# A minibinder on the surface of a DNA repair methyltransferase

The surface this binder covers on methylated-DNA--protein-cysteine methyltransferase is made of a loop and the helices on either side of it, with greasy side chains lying among charged ones. The binder, a 65-residue miniprotein, lays its first helix across this patch.

The target sequence is: MHPIMIKSKSYPMPAALRAPYTAQHRITSPLGEILLARTADGLAGLWFEGQKDHPGGLSAPWQADDPLLLQTERELDAFWRGEPTEFSAPLDLHGTAFQRAVWQALLTIPTGHTTSYRSIAERVGTLSACRAVGAAVGRNPVSIIVPCHRVIGSSGGLTGYAGGLERKVALLRLEGVLAV

The starting design is: MTAREKRERYRYLRAVYLFMLAPIEVKGGDAEDRRLLAAFRALIEAGRFDEAEEILRRFRENMRR

In silico complex, binder last:
Amino acid sequence: MHPIMIKSKSYPMPAALRAPYTAQHRITSPLGEILLARTADGLAGLWFEGQKDHPGGLSAPWQADDPLLLQTERELDAFWRGEPTEFSAPLDLHGTAFQRAVWQALLTIPTGHTTSYRSIAERVGTLSACRAVGAAVGRNPVSIIVPCHRVIGSSGGLTGYAGGLERKVALLRLEGVLAV
Amino acid sequence: MTAREKRERYRYLRAVYLFMLAPIEVKGGDAEDRRLLAAFRALIEAGRFDEAEEILRRFRENMRR
């Protein structure tokens, strides 16, 4: 170990830990508890209790009355009820340029539709990146709204989901993709 | 309860049903779990939402024990 490595200020932090969160709020949902977090610029986190890469405790203030987090909760409530609702809360997605490109591509997948990891890789400019696309999809900081549950294998396999396969199945059924 | 409120409550509880169902399908469940799940579904389809929520409470208790 050499002191020069300690001088590096560019050691990457996980995207969820790097965001300058200004407020957080915990809500209930049909799929379990959800942690919401925002920055000054928008919604930056939505995590299911117990999901992979859940940030745990954030240092941001707990503010149940934050207007953006309340808007997000209302839009999620409409989503659970199957109302024709587009999420309009502004997003502030923190990650590498590649991760953000993948997440932006996910935002184009409509409710009731799915796409493949290969199709996302083509969209972001390289088919050779399918494994990296899978990793970026799994690191999605804003579950549901950035719809990584809508990405499946080319043969229809669900493969994985940071929130657990049970939640992915439930979301796809709610959206009419999978039969009950 | 208005027709709109009934539809909204039904859709919310249907999302709960889908989340109850998935672990039973993936990991299996005993006959009691399946009975409660079927009862829950029947109650929400009949609009008997308070009774369905009671079934849900019992289902969650069983999953812990």
């Amino acid at each position: 170990m050499h002191p020069i490595m300690i001088k590096s200020k560019s050691y990457p932090m996980p995207a969820a830990l790097r965001a300058p969160y200004t407020a957080q709020h915990r809500i209930t949902s049909p799929l379990g508890e959800i942690l919401l977090a925002r920055t000054a610029d928008g919604l930056a986190g939505l995590w299911f209790e117990g999901q992979k890469d859940h940030p745990g405790g954030l240092s941001a203030p707990w503010q149940a009355d934050d207007p953006l987090l309340l808007q997000t909760e209302r839009e999620l409530d409409a989503f659970w009820r199957g109302e024709p609702t587009e999420f309009s809360a502004p997003l502030d997605l923190h990650g590498t340029a590649f991760q953000r490109a993948v997440w932006q591509a996910l935002l184009t997948i409509p409710t009731g539709h799915t796409t493949s990891y290969r199709s996302i890789a083509e969209r972001v400019g390289t088919l050779s990146a399918c494994r990296a696309v899978g990793a970026a999809v799994g690191r999605n900081p804003v579950s549901i709204i950035v719809p990584c549950h809508r990405v499946i294998g080319s043969s229809g396999g669900l493969t994985g989901y940071a929130g657990g396969l049970e939640r992915k199945v439930a979301l796809l059924r709610l959206e009419g993709v999978l039969a009950v | 309860m208005t027709a709109r409120e009934k539809r909204e409550r039904y859709r919310y509880l249907r999302a709960v049903y889908l989340f109850m169902l998935a672990p039973i399908e993936v990991k299996g469940g005993d006959a009691e779990d399946r009975r409660l799940l079927a009862a829950f579904r029947a109650l929400i389809e009949a609009g008997r939402f308070d009774e369905a929520e009671e079934i849900l409470r019992r289902f969650r208790e069983n999953m812990r024990r």

Everything here, structures and changes in binding alike, is predicted by computation rather than measured. Each mutant carries one change, made on the running best and compared with it.

## Along the binder's first helix

The Ala22 to Ile mutant is predicted to lose much of its affinity for the target. Ala22 rests against the target's Glu166 and Val169, and with Ile the binder has no reliable placement. A branched side chain may be too bulky where the two helices meet.

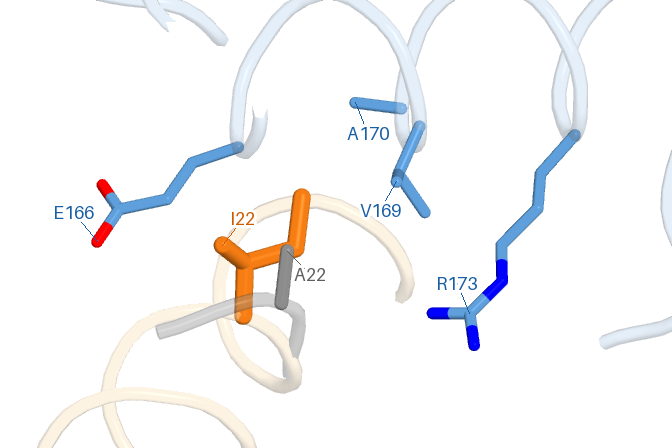
Ala22 to Ile near the target's Glu166 and Val169, with the old side chain gray, the new one orange and target residues blue. Only one of the repeated predictions is pictured each time, with dashes for its possible hydrogen bonds; the text counts only contacts that most of the models share.

Once Glu8 is changed to His, the binder is expected to grip the target more tightly. Glu8 lies against the target's Arg81, but also near the like charge of Glu83. His keeps the Arg81 contact and hydrogen bonds to Glu83, probably turning a repulsion into an attraction. This mutant becomes the running best.

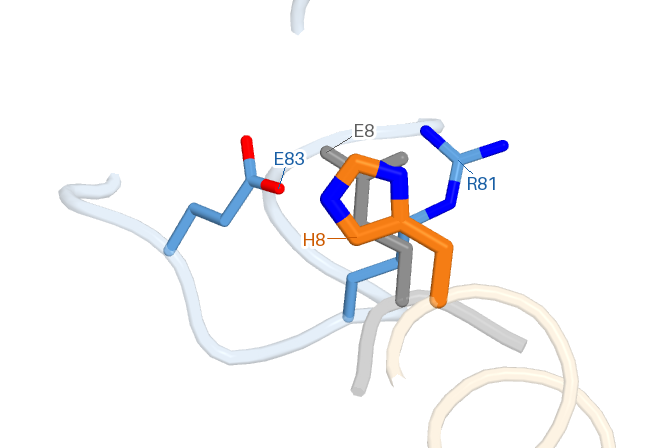
Glu8 to His, with the target's Arg81 and Glu83.

The Val16 to Met mutant shows reduced binding in the prediction, so Val stays. Both side chains touch the target's Pro30, and the contacts alone do not explain the loss.

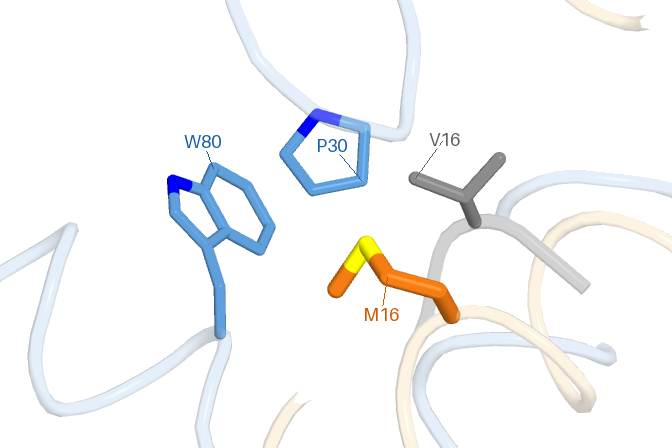
Val16 to Met, with the target's Pro30 and Trp80.

## The Leu174 patch and the flanks of the site

The binder bearing Leu18 to Lys is predicted to stick far worse than the running best. Leu18 nestles among the target's Ala170, Arg173, Leu174 and Val180, while the mutant finds no dependable pose. Lys would bring a positive charge into a largely nonpolar patch beside an arginine, which is likely to be costly.

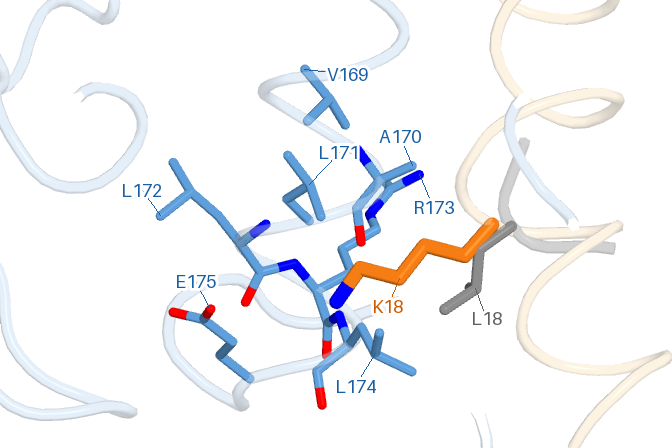
Leu18 to Lys, laid onto the earlier pose, with the target's Ala170, Arg173 and Leu174.

The Leu18 to Phe mutant is also expected to lose a great deal of affinity. Phe is hydrophobic, yet no convincing complex replaces the one in which Leu meets Leu174 and its neighbors. Shape seems to matter here too, and a broad, flat ring may not fit.

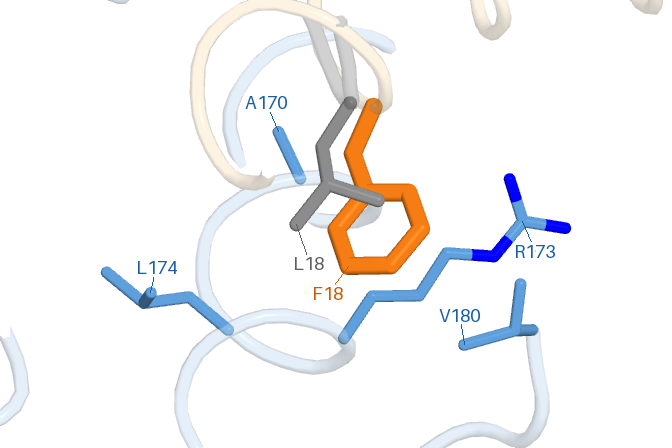
Leu18 to Phe, with the target's Ala170, Arg173, Leu174 and Val180.

Once Val26 is changed to Ala, the modelled grip is far looser. Val26 only grazes the target's Leu165, Glu166 and Val169, but without it the binder's position becomes uncertain. Such light contacts do not readily account for so large a drop.

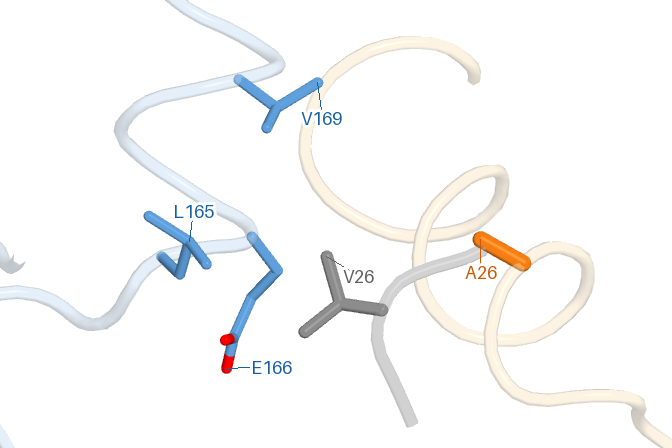
Val26 to Ala, laid onto the earlier pose, with the target's Leu165, Glu166 and Val169.

The Arg11 to Glu mutant shows sharply reduced predicted binding. The binder's Arg11 lies along the target's Arg81, and the mutant has no trustworthy pose. Although Glu looks like a natural partner for an arginine, Arg11's long side chain may supply packing that a shorter, acidic one cannot.

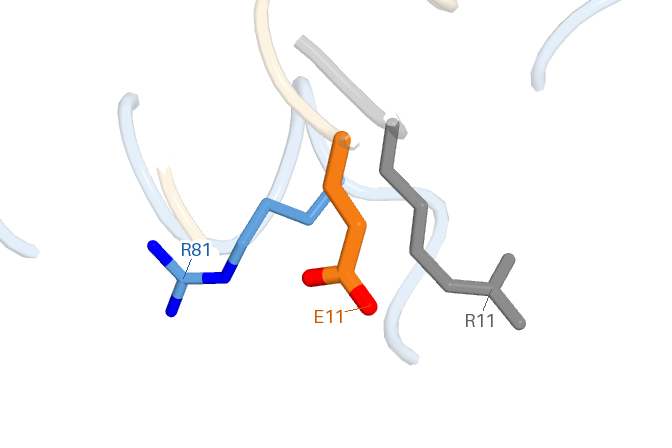
Arg11 to Glu, with the target's Arg81.

## Between the Pro30 loop and the Ala170 helix

The binder bearing Phe19 to Tyr is computed to stick better than the running best. Phe19 touches the target's Pro30, Leu31, Glu166 and Arg167. Tyr gives up Pro30, keeps the others and adds a hydrogen bond to Arg167. The gain plausibly comes from a hydroxyl that finds a partner while the ring stays packed. Tyr19 is carried forward alongside His8.

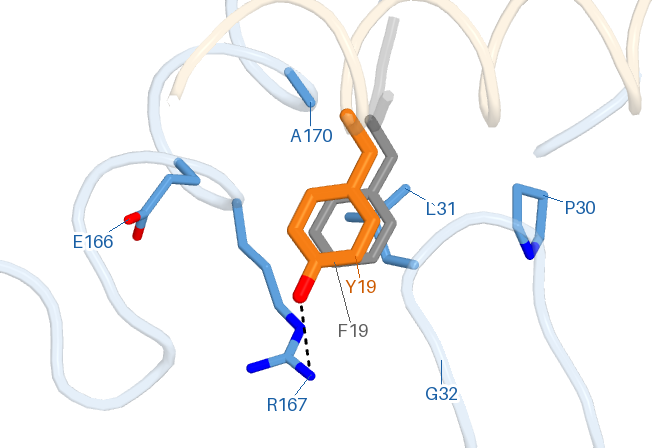
Phe19 to Tyr, with the target's Pro30, Leu31, Glu166 and Arg167.

The Ala15 to Phe mutant is predicted to lose affinity heavily. Ala15 sits against the target's Pro30, and with Phe the binder no longer settles into a clear position. There is probably too little room for a ring between helix and loop.

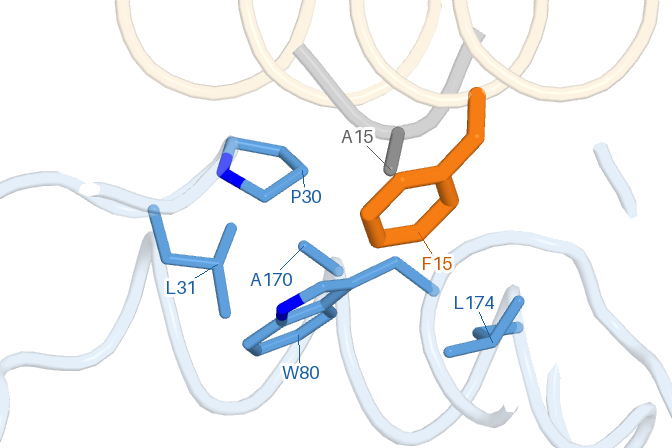
Ala15 to Phe, with the target's Pro30, Leu31, Trp80 and Leu174.

Once Leu18 is changed to Ala, the binder is expected to hold on far more loosely. A methyl group can hardly replace Leu against the target's Ala170, Arg173, Leu174 and Val180, and no reliable pose emerges. Together with Lys and Phe, this suggests a site that needs filling by a nonpolar side chain of about leucine's size and shape.

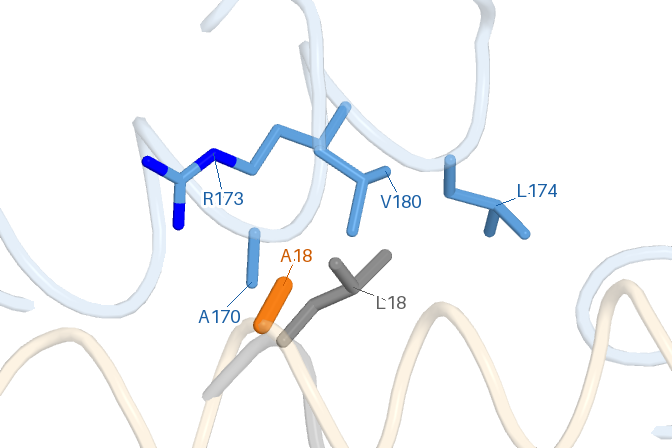
Leu18 to Ala, with the target's Ala170, Arg173, Leu174 and Val180.

The Tyr12 to His mutant shows much weaker computed binding. Tyr12 covers the target's Ser29 and Pro30, whereas the mutant cannot be placed with confidence. Aromatic rings pack well on proline, and the smaller, more polar His may make a poorer lid.

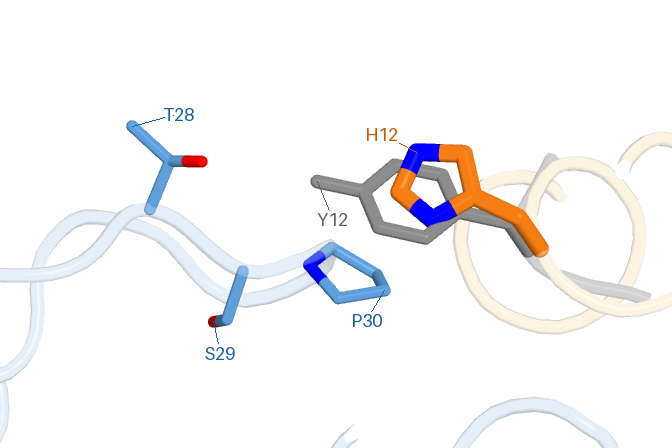
Tyr12 to His, with the target's Thr28, Ser29 and Pro30.

## Around Glu166

The binder bearing Ala22 to Pro is predicted to stick far worse. Ala's fit against the target's Glu166 and Val169 gives way to an uncertain pose. Pro lacks the backbone NH that a helix uses, and here it directly precedes the binder's Pro23, so it may distort the helix. Like the Ile result, this points to a tight spot suited to a small, helix-friendly residue.

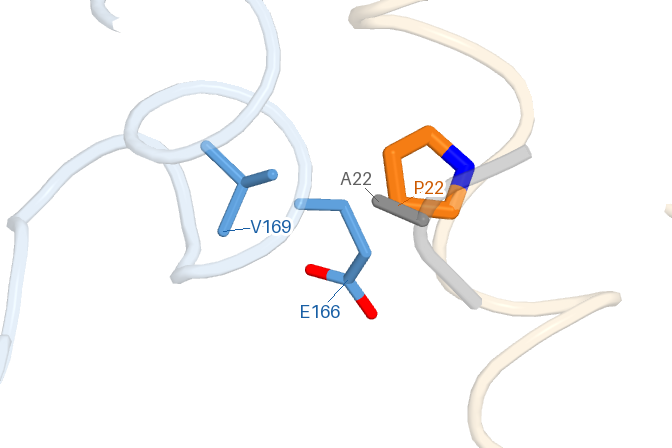
Ala22 to Pro, laid onto the earlier pose, with the target's Glu166 and Val169.

The Tyr19 to Ile mutant is expected to give up much of its affinity. Tyr19 contacts the target's Leu31, Glu166 and Arg167, and the Ile version yields no convincing complex. Ile cannot make the side-chain hydrogen bond to Arg167, but Phe bound without it in the model, so the missing ring probably matters too.

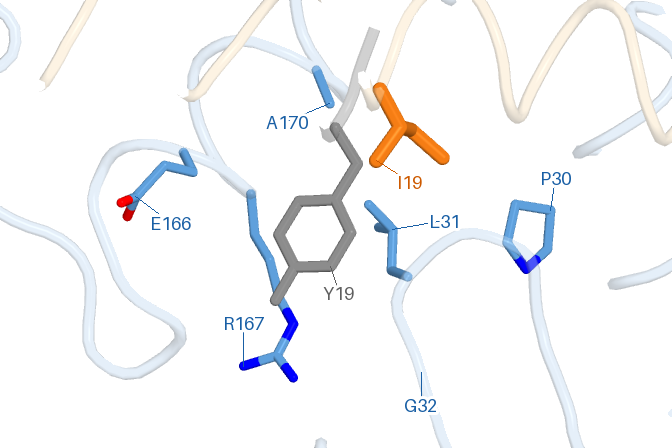
Tyr19 to Ile, with the target's Leu31, Glu166 and Arg167.

Once Pro23 is changed to Leu, the binder is predicted to grip far more tightly. Both residues lie against the target's Glu166, so the visible differences are elsewhere. The binder's Val26 now packs on Leu165 and Glu166, and Tyr19 picks up the target's Ala170 as Leu18 lets go of it. Removing a proline may let the helix seat itself better. This mutant, with His8, Tyr19 and Leu23, is the new running best.

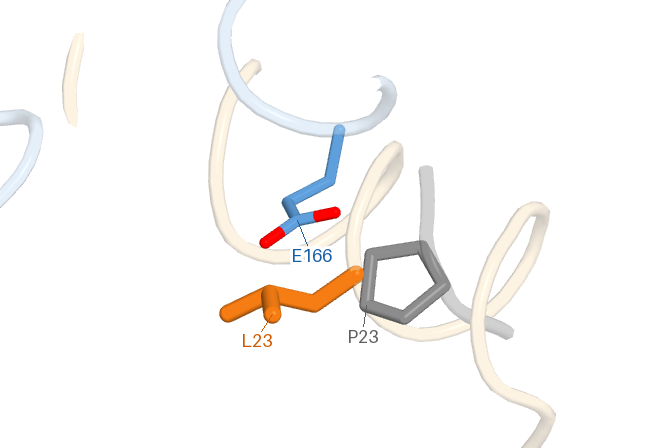
Pro23 to Leu, with the target's Glu166.

The Tyr19 to Lys mutant shows greatly reduced binding in the model. Tyr19 now reaches the target's Leu31, Glu166, Arg167 and Ala170, and with Lys the pose is left in doubt. Lys could in principle pair with Glu166, but it brings a like charge toward Arg167 and, as with Ile, has no ring to fill the space.

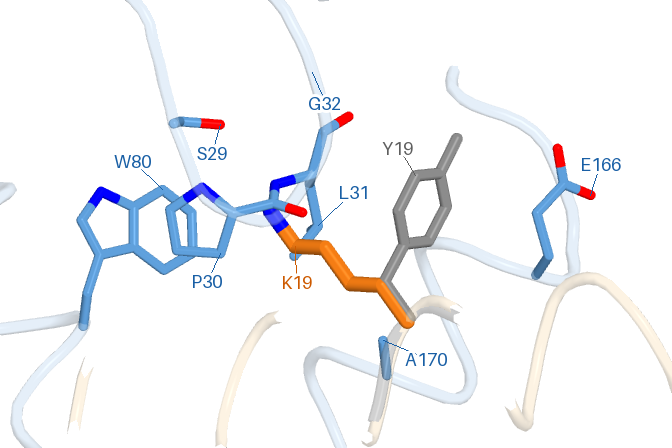
Tyr19 to Lys, laid onto the earlier pose, with the target's Pro30, Leu31, Glu166 and Ala170.

## The Arg173 edge

The binder bearing Leu21 to Val is predicted to stick about as well as the running best, which keeps its Leu. Leu21 merely brushes the target's Arg173 and Val180, and Val brushes only Arg173. This peripheral position seems to contribute little either way.

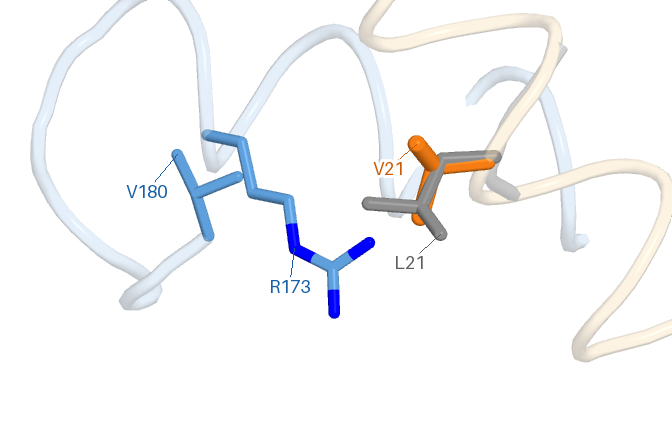
Leu21 to Val, with the target's Arg173 and Val180.

The Glu25 to Arg mutant is expected to suffer a large loss of affinity. Glu25 forms a salt bridge with the target's Arg173, while Arg makes no steady contact and the whole binder shifts. Its Arg11 leaves Arg81 for the target's Arg173, Leu174 and Gly176, its Tyr12 loses Ser29, and its Ala15 loses Pro30. The salt bridge likely helps hold the helix in register, and reversing the charge would push it away.

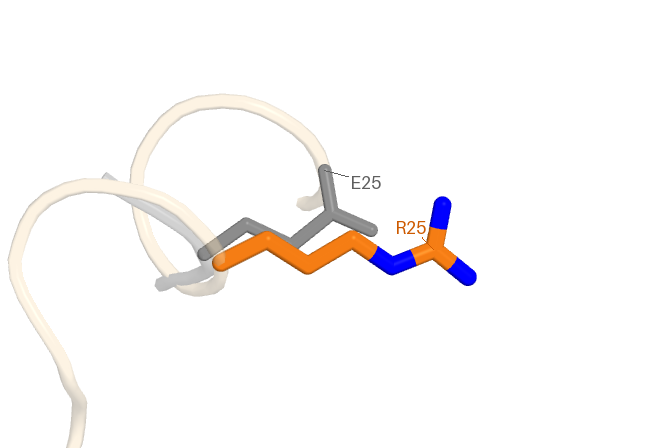
Glu25 to Arg, with the old binder laid onto the new pose and no target residue close enough to draw.

## The whole interface

The best design overall combines Glu8 to His, Phe19 to Tyr and Pro23 to Leu. It is predicted to bind far better than the starting design, with a confidently modelled interface. In that model the binder's Lys27 also forms a salt bridge with the target's Glu166, while His8 rests on Arg81 without a clear hydrogen bond to Glu83.

Its sequence is: MTAREKRHRYRYLRAVYLYMLALIEVKGGDAEDRRLLAAFRALIEAGRFDEAEEILRRFRENMRR

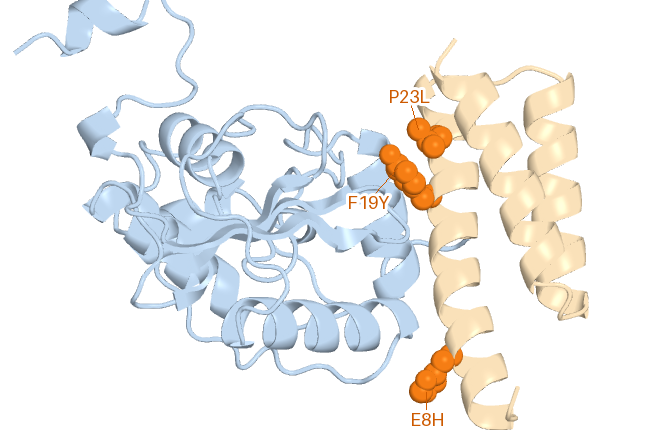
The final complex, with the target pale blue, the binder pale orange and the side chains that differ from the start as orange spheres.

The predictions favor a helix with a closely fitted center. That means Leu at binder position 18 against the target's Leu174 patch, and an aromatic ring at 19, preferably Tyr for its hydrogen bond to Arg167. Small Ala residues suit 15 and 22, where the binder comes close to the target. Over the target's Pro30, Tyr12 is preferred to His and Val16 to Met. Near Glu166, Leu23 is strongly preferred to Pro and Val26 to Ala, while position 21 accepts Leu or Val.

At the edges, the predictions favor an acid at binder position 25 facing the target's Arg173, Arg at 11 along Arg81, and His rather than Glu at 8 near Glu83. They argue against bulk at 15 or 22, proline at 22 or 23, Lys at 18 or 19, a larger or smaller side chain at 18, and charge reversals at 11 or 25.